# Editing a minibinder against NIF3-like protein 1

The target is NIF3-like protein 1 from Neoptera.

Target sequence: MSTQISVGVDLKSIINFLKSFAPINLSESWDNTGLLVEPSTVTPVKCVLLTNDLTEDVLKEALEFKTGLIISYHPPIFKPLTKITTSSWKERIIGTCLENKIAIYSPHTSWDSISGGVNDWLAKGFDVETINPITPTNLSDNPNAGIGRFCILKKEITILEAVDIVKKLTSLQFINLALARSASLETKIKKIGICAGSGSSVLQNIQADLFLTGEMSHHSLLEAIHNNTSVILCNHSNSERGFLKEFSKILEGNFNKYDLKVLVSKTDRDPIQTI

Starting binder sequence: MSEQDLLNLLRRLFLKPYRKFLRPLELEYVKVLLYNATKKAMREIRERGGGGDDDDGDDGFTPEEVREVIRRVREAFEAQMRVYRRRLERRRRQ

The two are predicted to dock like this:
């Protein structure tokens, strides 16, 4: 009665849930998603660690928590590896995970695409009348799936108000702003294009009052401001990381019978600091 | 034909039929879909021409290029509209 032993969750059960939440076929064709590292000996998972990027600091955190599965939004294996030695930081991460029976799963662009995923999280601070994918997909039964989000607000807001919303959503003291040539902080906006991460390719093909993204190329920024569009940049991983907390609750709730511990990394951070 | 003239043509060809059947906000999104398909098609045609097909007269689009842009836009836009119509139909049932 007073003693209950958690036996953990089978890794395959967690992987099946991850694939049902965001099917791998929603990933971009250039992407490397799914189960990327699997130890030869399968043990029940008692702890899952979520991170935007899997760094050596995040790996130390995973070891301290006796993590059985890391969900890394960005794949730590993106280009094919010809060897696994100690010569690079990525190889060291993979080797250490295998030695400690830690699996790695990366959802990446599958989470960008789904309804209720990363881009919908990034849009969440705005009071929208409509929200639709910029690049819809026909590879999903969910008609709201697709890359990016085009939002029309219920009421116009100023650019300054949009900046404040983004700071609050991302918990950032500072963000970067490129004002359209005819705009000021008091300019009213209603149509917002949103793309987490690197937004240049998705956002370059729409017209809006404001773009919200992590990063955008210099030439895309010039194009936007000359096309009467202001741009908020919050850096790459800052535009993505906040979704992890929402997903942790979803995953924990799905496996609450098994007392699965789901943690969001506290050492994961954007490498760029504004000083 | 200039890029702006082609954009205006594509709006007449593809947007006008929907003006009576879509709410104003739905039409705003359909404009996004059409613009996206159009810019993609224009970019692809210009990249094929990467200096090899056009000498220096590439300030706009040739008649053949216009026909190819229209064809690509029709294909991409119709595919996107099929997805969007399913979503509208589902939303209206709720």
């Amino acid at each position: 009665m007073s003693t209950q032993i958690s036996v953990g969750v089978d890794l395959k059960s967690i992987i099946n849930f991850l694939k049902s939440f965001a099917p791998i076929n929603l990933s971009e064709s250039w992407d490397n998603t799914g189960l990327l590292v699997e130890p030869s000996t399968v043990t029940p998972v008692k702890c899952v660690l979520l991170t935007n990027d899997l760094t050596e600091d995040v790996l130390k955190e995973a070891l301290e928590f006796k993590t059985g599965l890391i969900i890394s939004y960005h794949p730590p294996i993106f280009k094919p590896l010809t060897k696994i030695t100690t010569s690079s930081w990525k190889e060291r991460i993979i080797g250490t995970c295998l030695e400690n029976k830690i699996a790695i799963y990366s959802p990446h662009t599958s989470w960008d695409s789904i309804s209720g995923g990363v881009n919908d999280w990034l849009a969440k601070g705005f009071d929208v009348e409509t929200i639709n994918p910029i690049t819809p997909t026909n590879l999903s039964d969910n008609p709201n799936a697709g890359i990016g989000r085009f939002c029309i607000l219920k009421k116009e807001i100023t650019i300054l108000e949009a900046v404040d919303i983004v700071k609050k959503l991302t918990s950032l003291q500072f963000i970067n702003l490129a004002l359209a040539r005819s705009a000021s902080l008091e300019t009213k906006i209603k149509k917002i294009g949103i793309c987490a991460g690197s937004g240049s390719s998705v956002l370059q093909n729409i017209q809006a009052d404001l773009f919200l993204t992590g990063e955008m190329s210099h030439h895309s920024l010039l194009e936007a401001i000359h096309n009467n569009t202001s741009v908020i940049l919050c850096n790459h991983s800052n535009s993505e990381r906040g979704f992890l907390k929402e997903f942790s609750k979803i995953l924990e709730g799905n496996f609450n019978k098994y007392d699965l511990k789901v943690l969001v990394s506290k050492t994961d951070r954007d490498p760029i600091q504004t000083i | 034909m200039s890029e702006q003239d082609l954009l205006n043509l594509l709006r007449r060809l593809f947007l006008k039929p929907y003006r009576k059947f879509l709410r104003p906000l739905e039409l705003e999104y359909v404009k996004v879909l059409l613009y996206n398909a159009t810019k993609k098609a224009m970019r692809e045609i210009r990249e094929r021409g990467g200096g090899g097909d056009d000498d220096d007269g590439d300030d706009g689009f040739t008649p053949e290029e216009v026909r190819e842009v229209i064809r690509r836009v029709r294909e991409a836009f119709e595919a996107q509209m099929r997805v969007y119509r399913r979503r509208l139909e589902r939303r209206r049932r709720q």

Every structure and outcome described here is a computed prediction rather than a laboratory measurement.

## Ala79Arg

The first mutant places arginine at position 79, in the binder's third helix, where alanine makes no lasting contact with the target. It is predicted to match its parent, here the starting design.

Arg79 only grazes target Asn138. A long, charged side chain probably has little to offer without a partner to hold it in place. The starting design remains the parent.

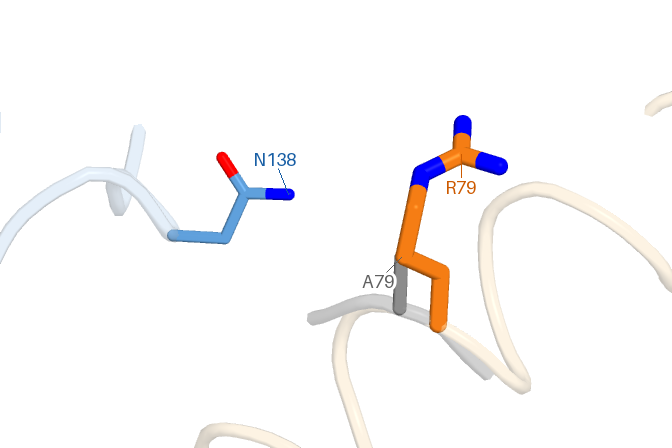
Ala79Arg beside target Asn138, with the old side chain in gray, the new one in orange and target residues in blue. Only one of the repeated predictions is pictured each time, with dashes for its possible hydrogen bonds; the text counts only contacts that most of the models share.

## Asn36Ala

Binder Asn36, in the second helix, rests against target Asn205. The predicted effect of replacing it with alanine is favorable for binding.

Ala36 keeps that contact, and a hydrogen bond now joins its backbone to the backbone of Asn205. Alanine suits a helix much better than asparagine does, so the edit may steady the helix in a position that allows this bond. The mutant becomes the parent.

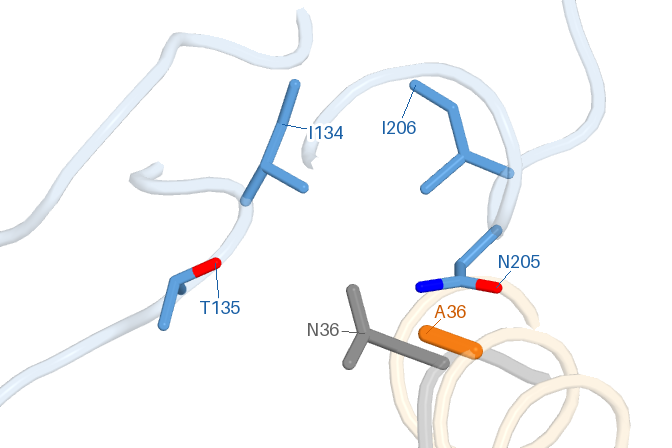
Asn36Ala with target Ile134, Thr135, Asn205 and Ile206.

## Glu28Ala

Glu28, in the binder's second helix, lies against target Ile152 and forms a salt bridge with target Lys191. Cutting it back to alanine greatly weakens predicted binding.

The mutant has no reliably modelled position on the target, so its contacts cannot be read. Glutamate offers both a short hydrocarbon stretch to cover the isoleucine and a negative charge to pair with the lysine. Losing these together is a likely cause, and the parent keeps Glu28.

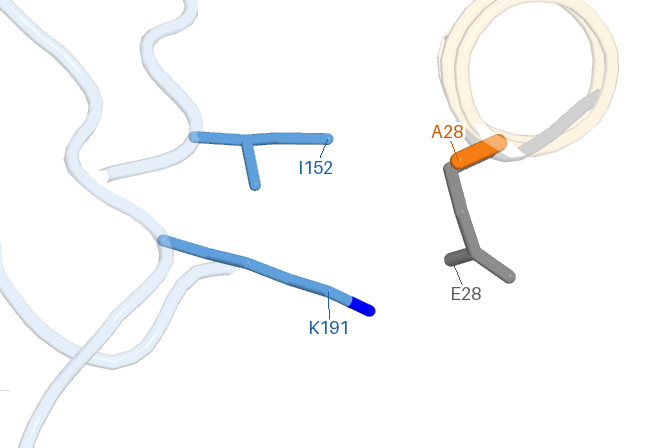
Glu28Ala superimposed on the parent's pose, with target Ile152 and Lys191.

## Leu25His

Binder Leu25, also in the second helix, sits against target Glu129, Thr130 and Ile152. Carrying histidine here, the mutant is predicted to be a weaker binder than the parent.

His25 holds on to Thr130 but loses Glu129 and Ile152. Its rigid, polar ring may fit this stretch of the target's strands less comfortably than an aliphatic side chain does. The edit is dropped.

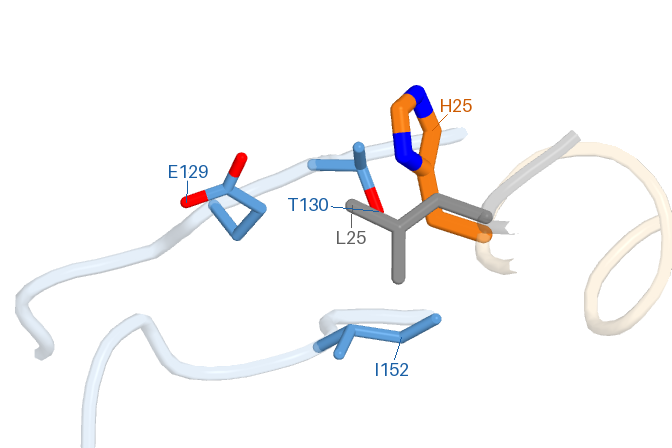
Leu25His with target Glu129, Thr130 and Ile152.

## Tyr29Asn

Tyr29, in the binder's second helix, covers target Asn132 and Pro133 and hydrogen bonds to the backbone of Pro133. Once asparagine is introduced, the modelled interaction weakens sharply.

No dependable binding arrangement emerges for this mutant. Tyrosine combines a broad ring with a hydrogen-bonding group at its far end. Asparagine can form hydrogen bonds too, but it probably lacks the reach and surface needed here. Tyr29 stays.

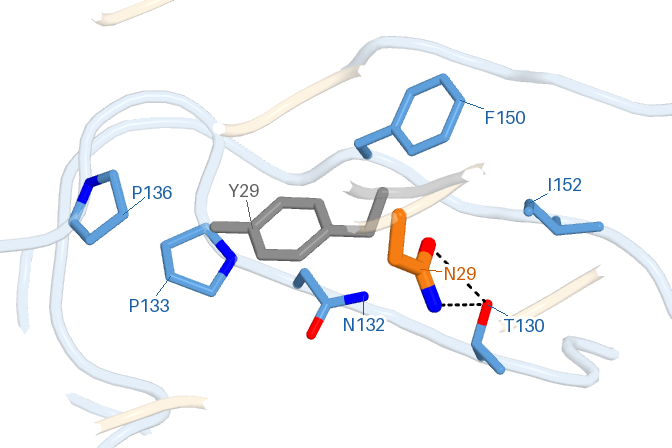
Tyr29Asn with target Thr130, Asn132, Pro133, Pro136, Phe150 and Ile152.

## Arg90Glu

Near the end of the binder's third helix, Arg90 hydrogen bonds to the backbone of target Asp141. The mutant with glutamate at this position roughly matches the parent in predicted binding.

Glu90 loses the bond and merely brushes target Pro143. That even a charge reversal passes unnoticed suggests a peripheral contact, perhaps one that water readily replaces. The parent is unchanged.

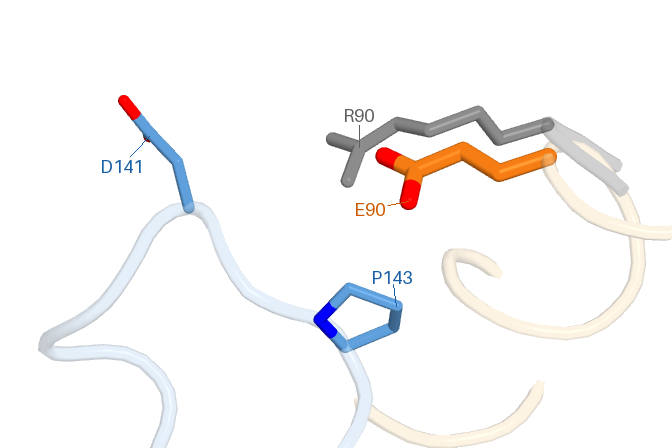
Arg90Glu with target Asp141 and Pro143.

## Val32Met

Binder Val32, in the second helix, meets the hydrophobic side chains of target Phe150 and Ile206. The edit to methionine is computed to be favorable for binding.

Met32 preserves both contacts and also reaches target Ile134. Its longer, flexible side chain appears to fill nonpolar space that the short, branched valine leaves open. This mutant, carrying Ala36 and Met32, becomes the parent.

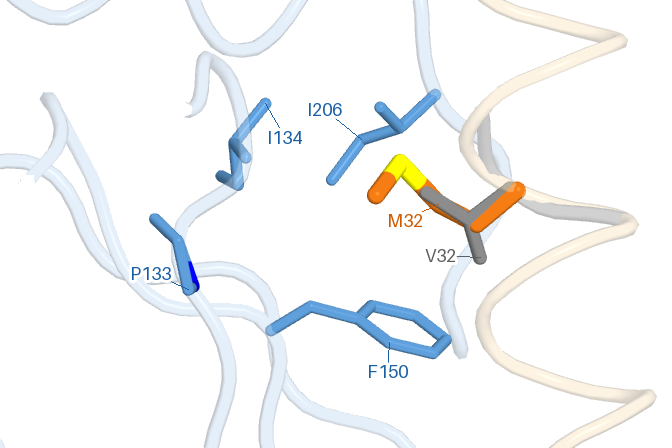
Val32Met with target Pro133, Ile134, Phe150 and Ile206.

## Ala36Gln

Binder Ala36 touches target Asn205 and shares a backbone hydrogen bond with it. Substituting glutamine leaves predicted binding essentially as it is.

Gln36 retains both interactions, and it also leans on target Ile134 and hydrogen bonds to that residue's backbone. The cost of immobilizing and dehydrating a polar side chain may cancel these additions. Small size alone therefore seems not to explain alanine's advantage over asparagine. Alanine and glutamine both favor helices and both allow the backbone bond, which may matter more. Ala36 is retained.

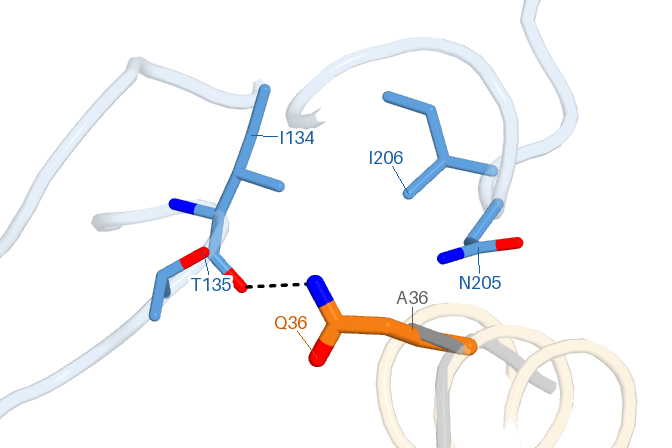
Ala36Gln with target Ile134, Thr135, Asn205 and Ile206.

## Glu28Ala + Pro63Asp

This mutant combines alanine at binder position 28 with aspartate at position 63, in the third helix. In the parent, Glu28 engages target Ile152 and Lys191, while Pro63 has no persistent target contact. Carrying both edits, the mutant is expected to bind more weakly than the parent.

Ala28 has no salt bridge and only skims target Phe150 and Ile152. Asp63 stays clear of the target, and binder Arg90 loses its bond to the Asp141 backbone. Glu28Ala is the likelier cause, given its earlier effect alone. The penalty is milder this time, but the parent also differs, so Pro63Asp cannot be credited with softening it. Neither edit is kept.

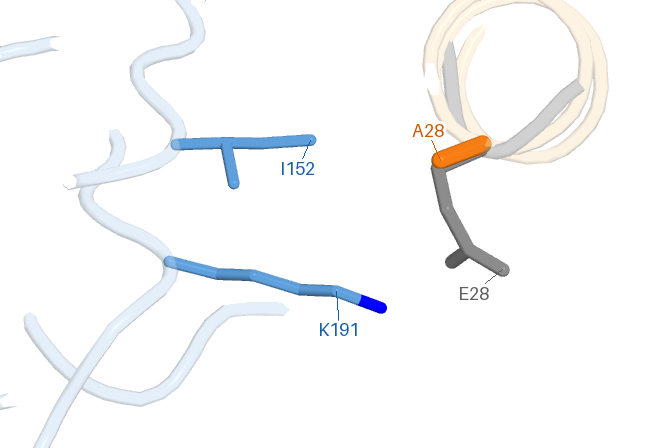
Glu28Ala from the double mutant, with target Ile152 and Lys191.

## Lys40Ala

Lys40, in the binder's second helix, makes only glancing contact with target Asn205. Once it is replaced by alanine, the predicted interaction persists much as before.

Ala40 touches Asn205 just as lightly, suggesting that the lysine's length and charge contribute little. The parent keeps Lys40.

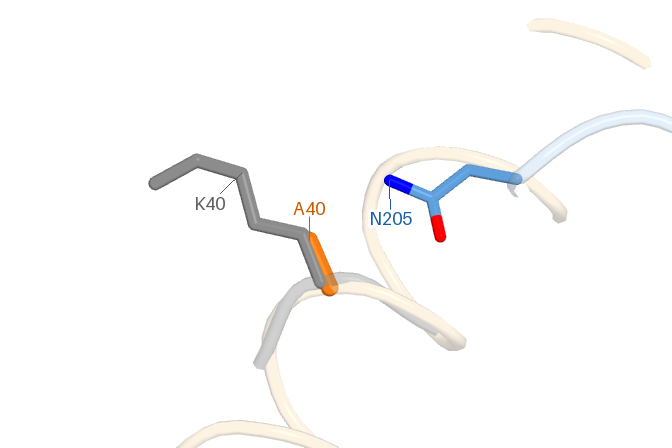
Lys40Ala with target Asn205.

## Lys40Ala + Ala79Arg

Here two earlier edits appear together, one at binder Lys40, which grazes target Asn205, and one at binder Ala79, which has no stable partner on the target. The double mutant is predicted to perform about as well as the parent.

Ala40 still grazes Asn205, and Arg79 finds no lasting contact. Binder Tyr29 no longer packs against target Pro133, with no evident cost. Both edited positions seem too marginal to matter, separately or together, and the parent stands.

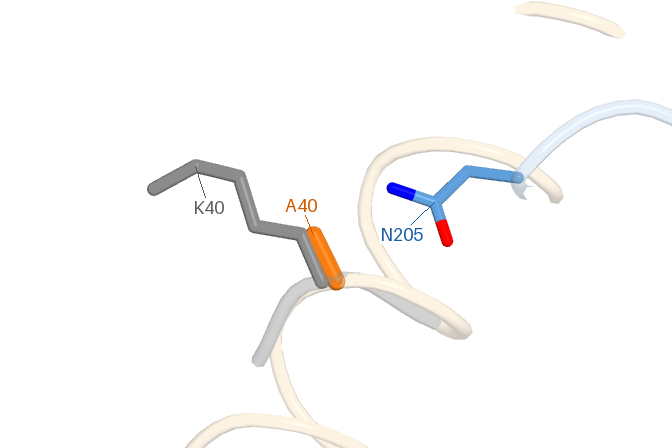
Lys40Ala from the double mutant, with target Asn205.

## Leu25Ala

This edit shortens binder Leu25, the neighbor of target Glu129, Thr130 and Ile152, to alanine. Its computed effect on binding is about neutral.

Ala25 still touches the same residues, and binder Tyr29 gains a contact with target Phe150. The helix apparently lies close enough to the target for a methyl group to serve. The trouble with histidine is thus more plausibly its shape or polarity than the loss of leucine's bulk. Leu25 remains in the parent.

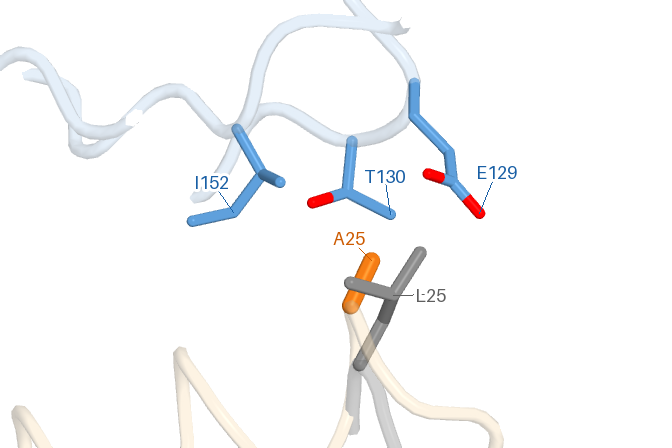
Leu25Ala with target Glu129, Thr130 and Ile152.

## Tyr29His + Leu33His

Histidine replaces two residues a turn apart in the binder's second helix. Tyr29 lies over target Asn132 and Pro133 and bonds to the Pro133 backbone, while Leu33 rests on target Pro136. Together the edits severely weaken predicted binding.

The mutant cannot be placed on the target with confidence. Histidine is shorter than tyrosine and more polar than leucine, so either edit could do harm. The result agrees with the sensitivity seen for Tyr29Asn, but the two contributions cannot be separated. Both edits are discarded.

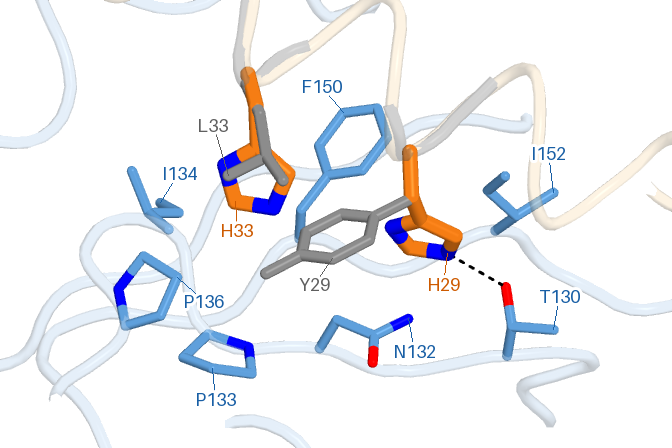
Tyr29His + Leu33His with target Thr130, Asn132, Pro133, Ile134, Pro136, Phe150 and Ile152.

## Leu25Ile + Gln80Asn

Binder Leu25 contacts target Glu129, Thr130 and Ile152, and binder Gln80, in the third helix, contacts target Pro136. Carrying isoleucine and asparagine at these respective positions, the mutant is predicted to be a stronger binder than the parent.

Ile25 and Asn80 touch the same residues as their predecessors, so the contacts do not explain the gain. A subtle improvement in fit is possible, but this mutant alone cannot assign it to either edit. It becomes the parent, with both edits carried forward.

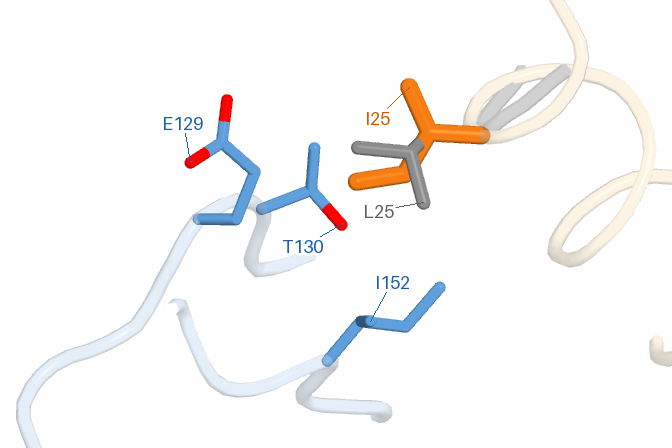
Leu25Ile from the double mutant, with target Glu129, Thr130 and Ile152.

## Ile25Ala

Binder Ile25 now occupies the spot against target Glu129, Thr130 and Ile152. Once alanine takes its place, the modelled interaction remains about as strong.

Ala25 keeps those partners. Elsewhere, binder Tyr29 picks up target Phe150 and binder Arg87 picks up target Pro133, while binder Arg43 stops packing against target Gln204. Alanine has now matched both leucine and isoleucine, which hints that the preceding gain owes more to Asn80, although Gln80Asn is never tested alone. The parent keeps Ile25.

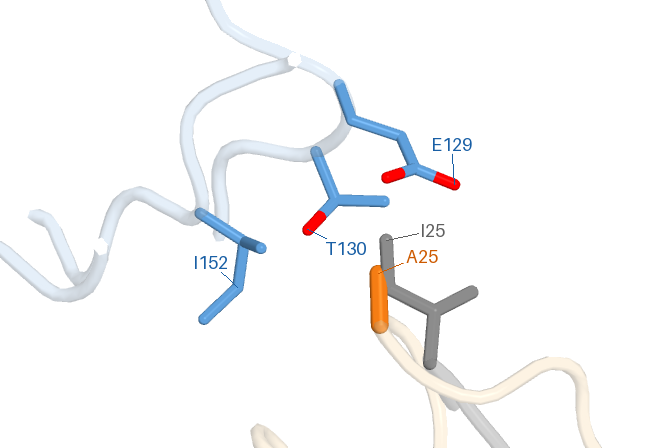
Ile25Ala with target Glu129, Thr130 and Ile152.

## Leu33Met + Arg90Glu

Binder Leu33 rests on target Pro136, and in this parent binder Arg90 only lightly touches target Asp141 and Pro143. The mutant with methionine at 33 and glutamate at 90 is predicted to underperform the parent.

Met33 makes only faint contact with Pro136, and Glu90 has no consistent target contact. Because Arg90Glu is neutral in an earlier parent, suspicion falls on Leu33Met, though that edit is not isolated. Leucine's branched end may cover the proline ring better than a slender methionine does. Neither edit is adopted.

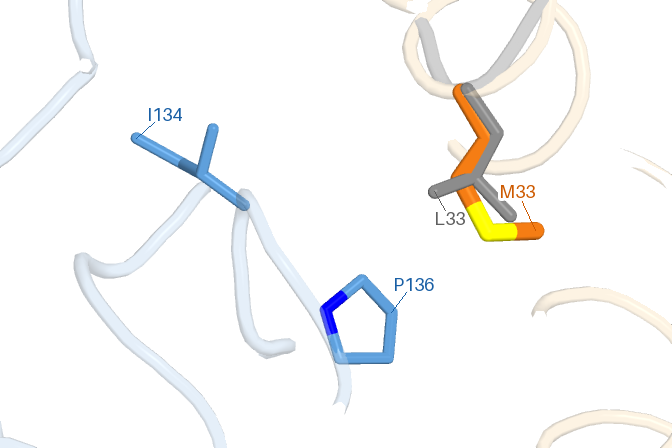
Leu33Met from the double mutant, with target Ile134 and Pro136.

## The final design

The best design carries Leu25Ile + Val32Met + Asn36Ala + Gln80Asn. It is predicted to bind far better than the starting design, and its interface is modelled with confidence.

Final binder sequence: MSEQDLLNLLRRLFLKPYRKFLRPIELEYVKMLLYAATKKAMREIRERGGGGDDDDGDDGFTPEEVREVIRRVREAFEANMRVYRRRLERRRRQ

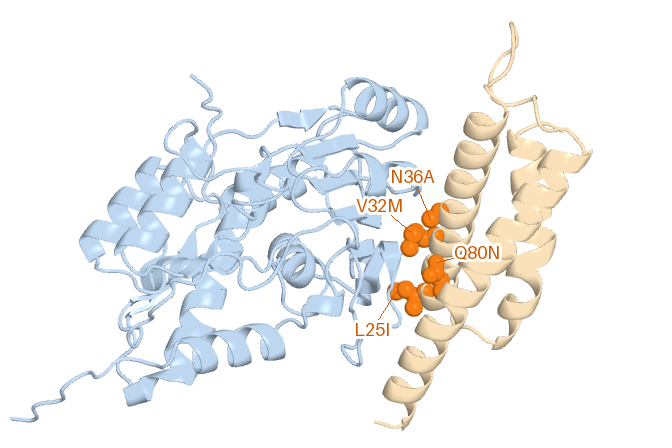
The whole final complex, with the target in pale blue, the binder in pale orange and the side chains that differ from the start as orange spheres.

## What the target wants from a binder

The predictions favor an interface carried mainly by the binder's second helix. Its most sensitive positions are Glu28, whose acidic side chain pairs with target Lys191 and covers Ile152, and Tyr29, whose long aromatic side chain lies on target Asn132 and bonds to the Pro133 backbone. Position 32 favors a long hydrophobic residue such as methionine, reaching target Ile134, Phe150 and Ile206. Position 36 favors a helix former, alanine or glutamine, with its backbone bonded to target Asn205. Position 25 accepts leucine, isoleucine or alanine.

Target Pro136 is best served, among the designs tried, by binder Leu33 and Asn80, although the evidence for both comes from paired edits. Binder Tyr35, against target Asn205, Ile206 and Gln207, and binder Arg87, bonded to target Asn132, Pro143 and Asn144, also sit in the interface, but their importance is untested.

The predictions argue against removing the glutamate at 28, shortening the tyrosine at 29, placing histidine at 25 and, less certainly, replacing the leucine at 33. The charge changes tried at positions 40, 79 and 90 bring no predicted gain.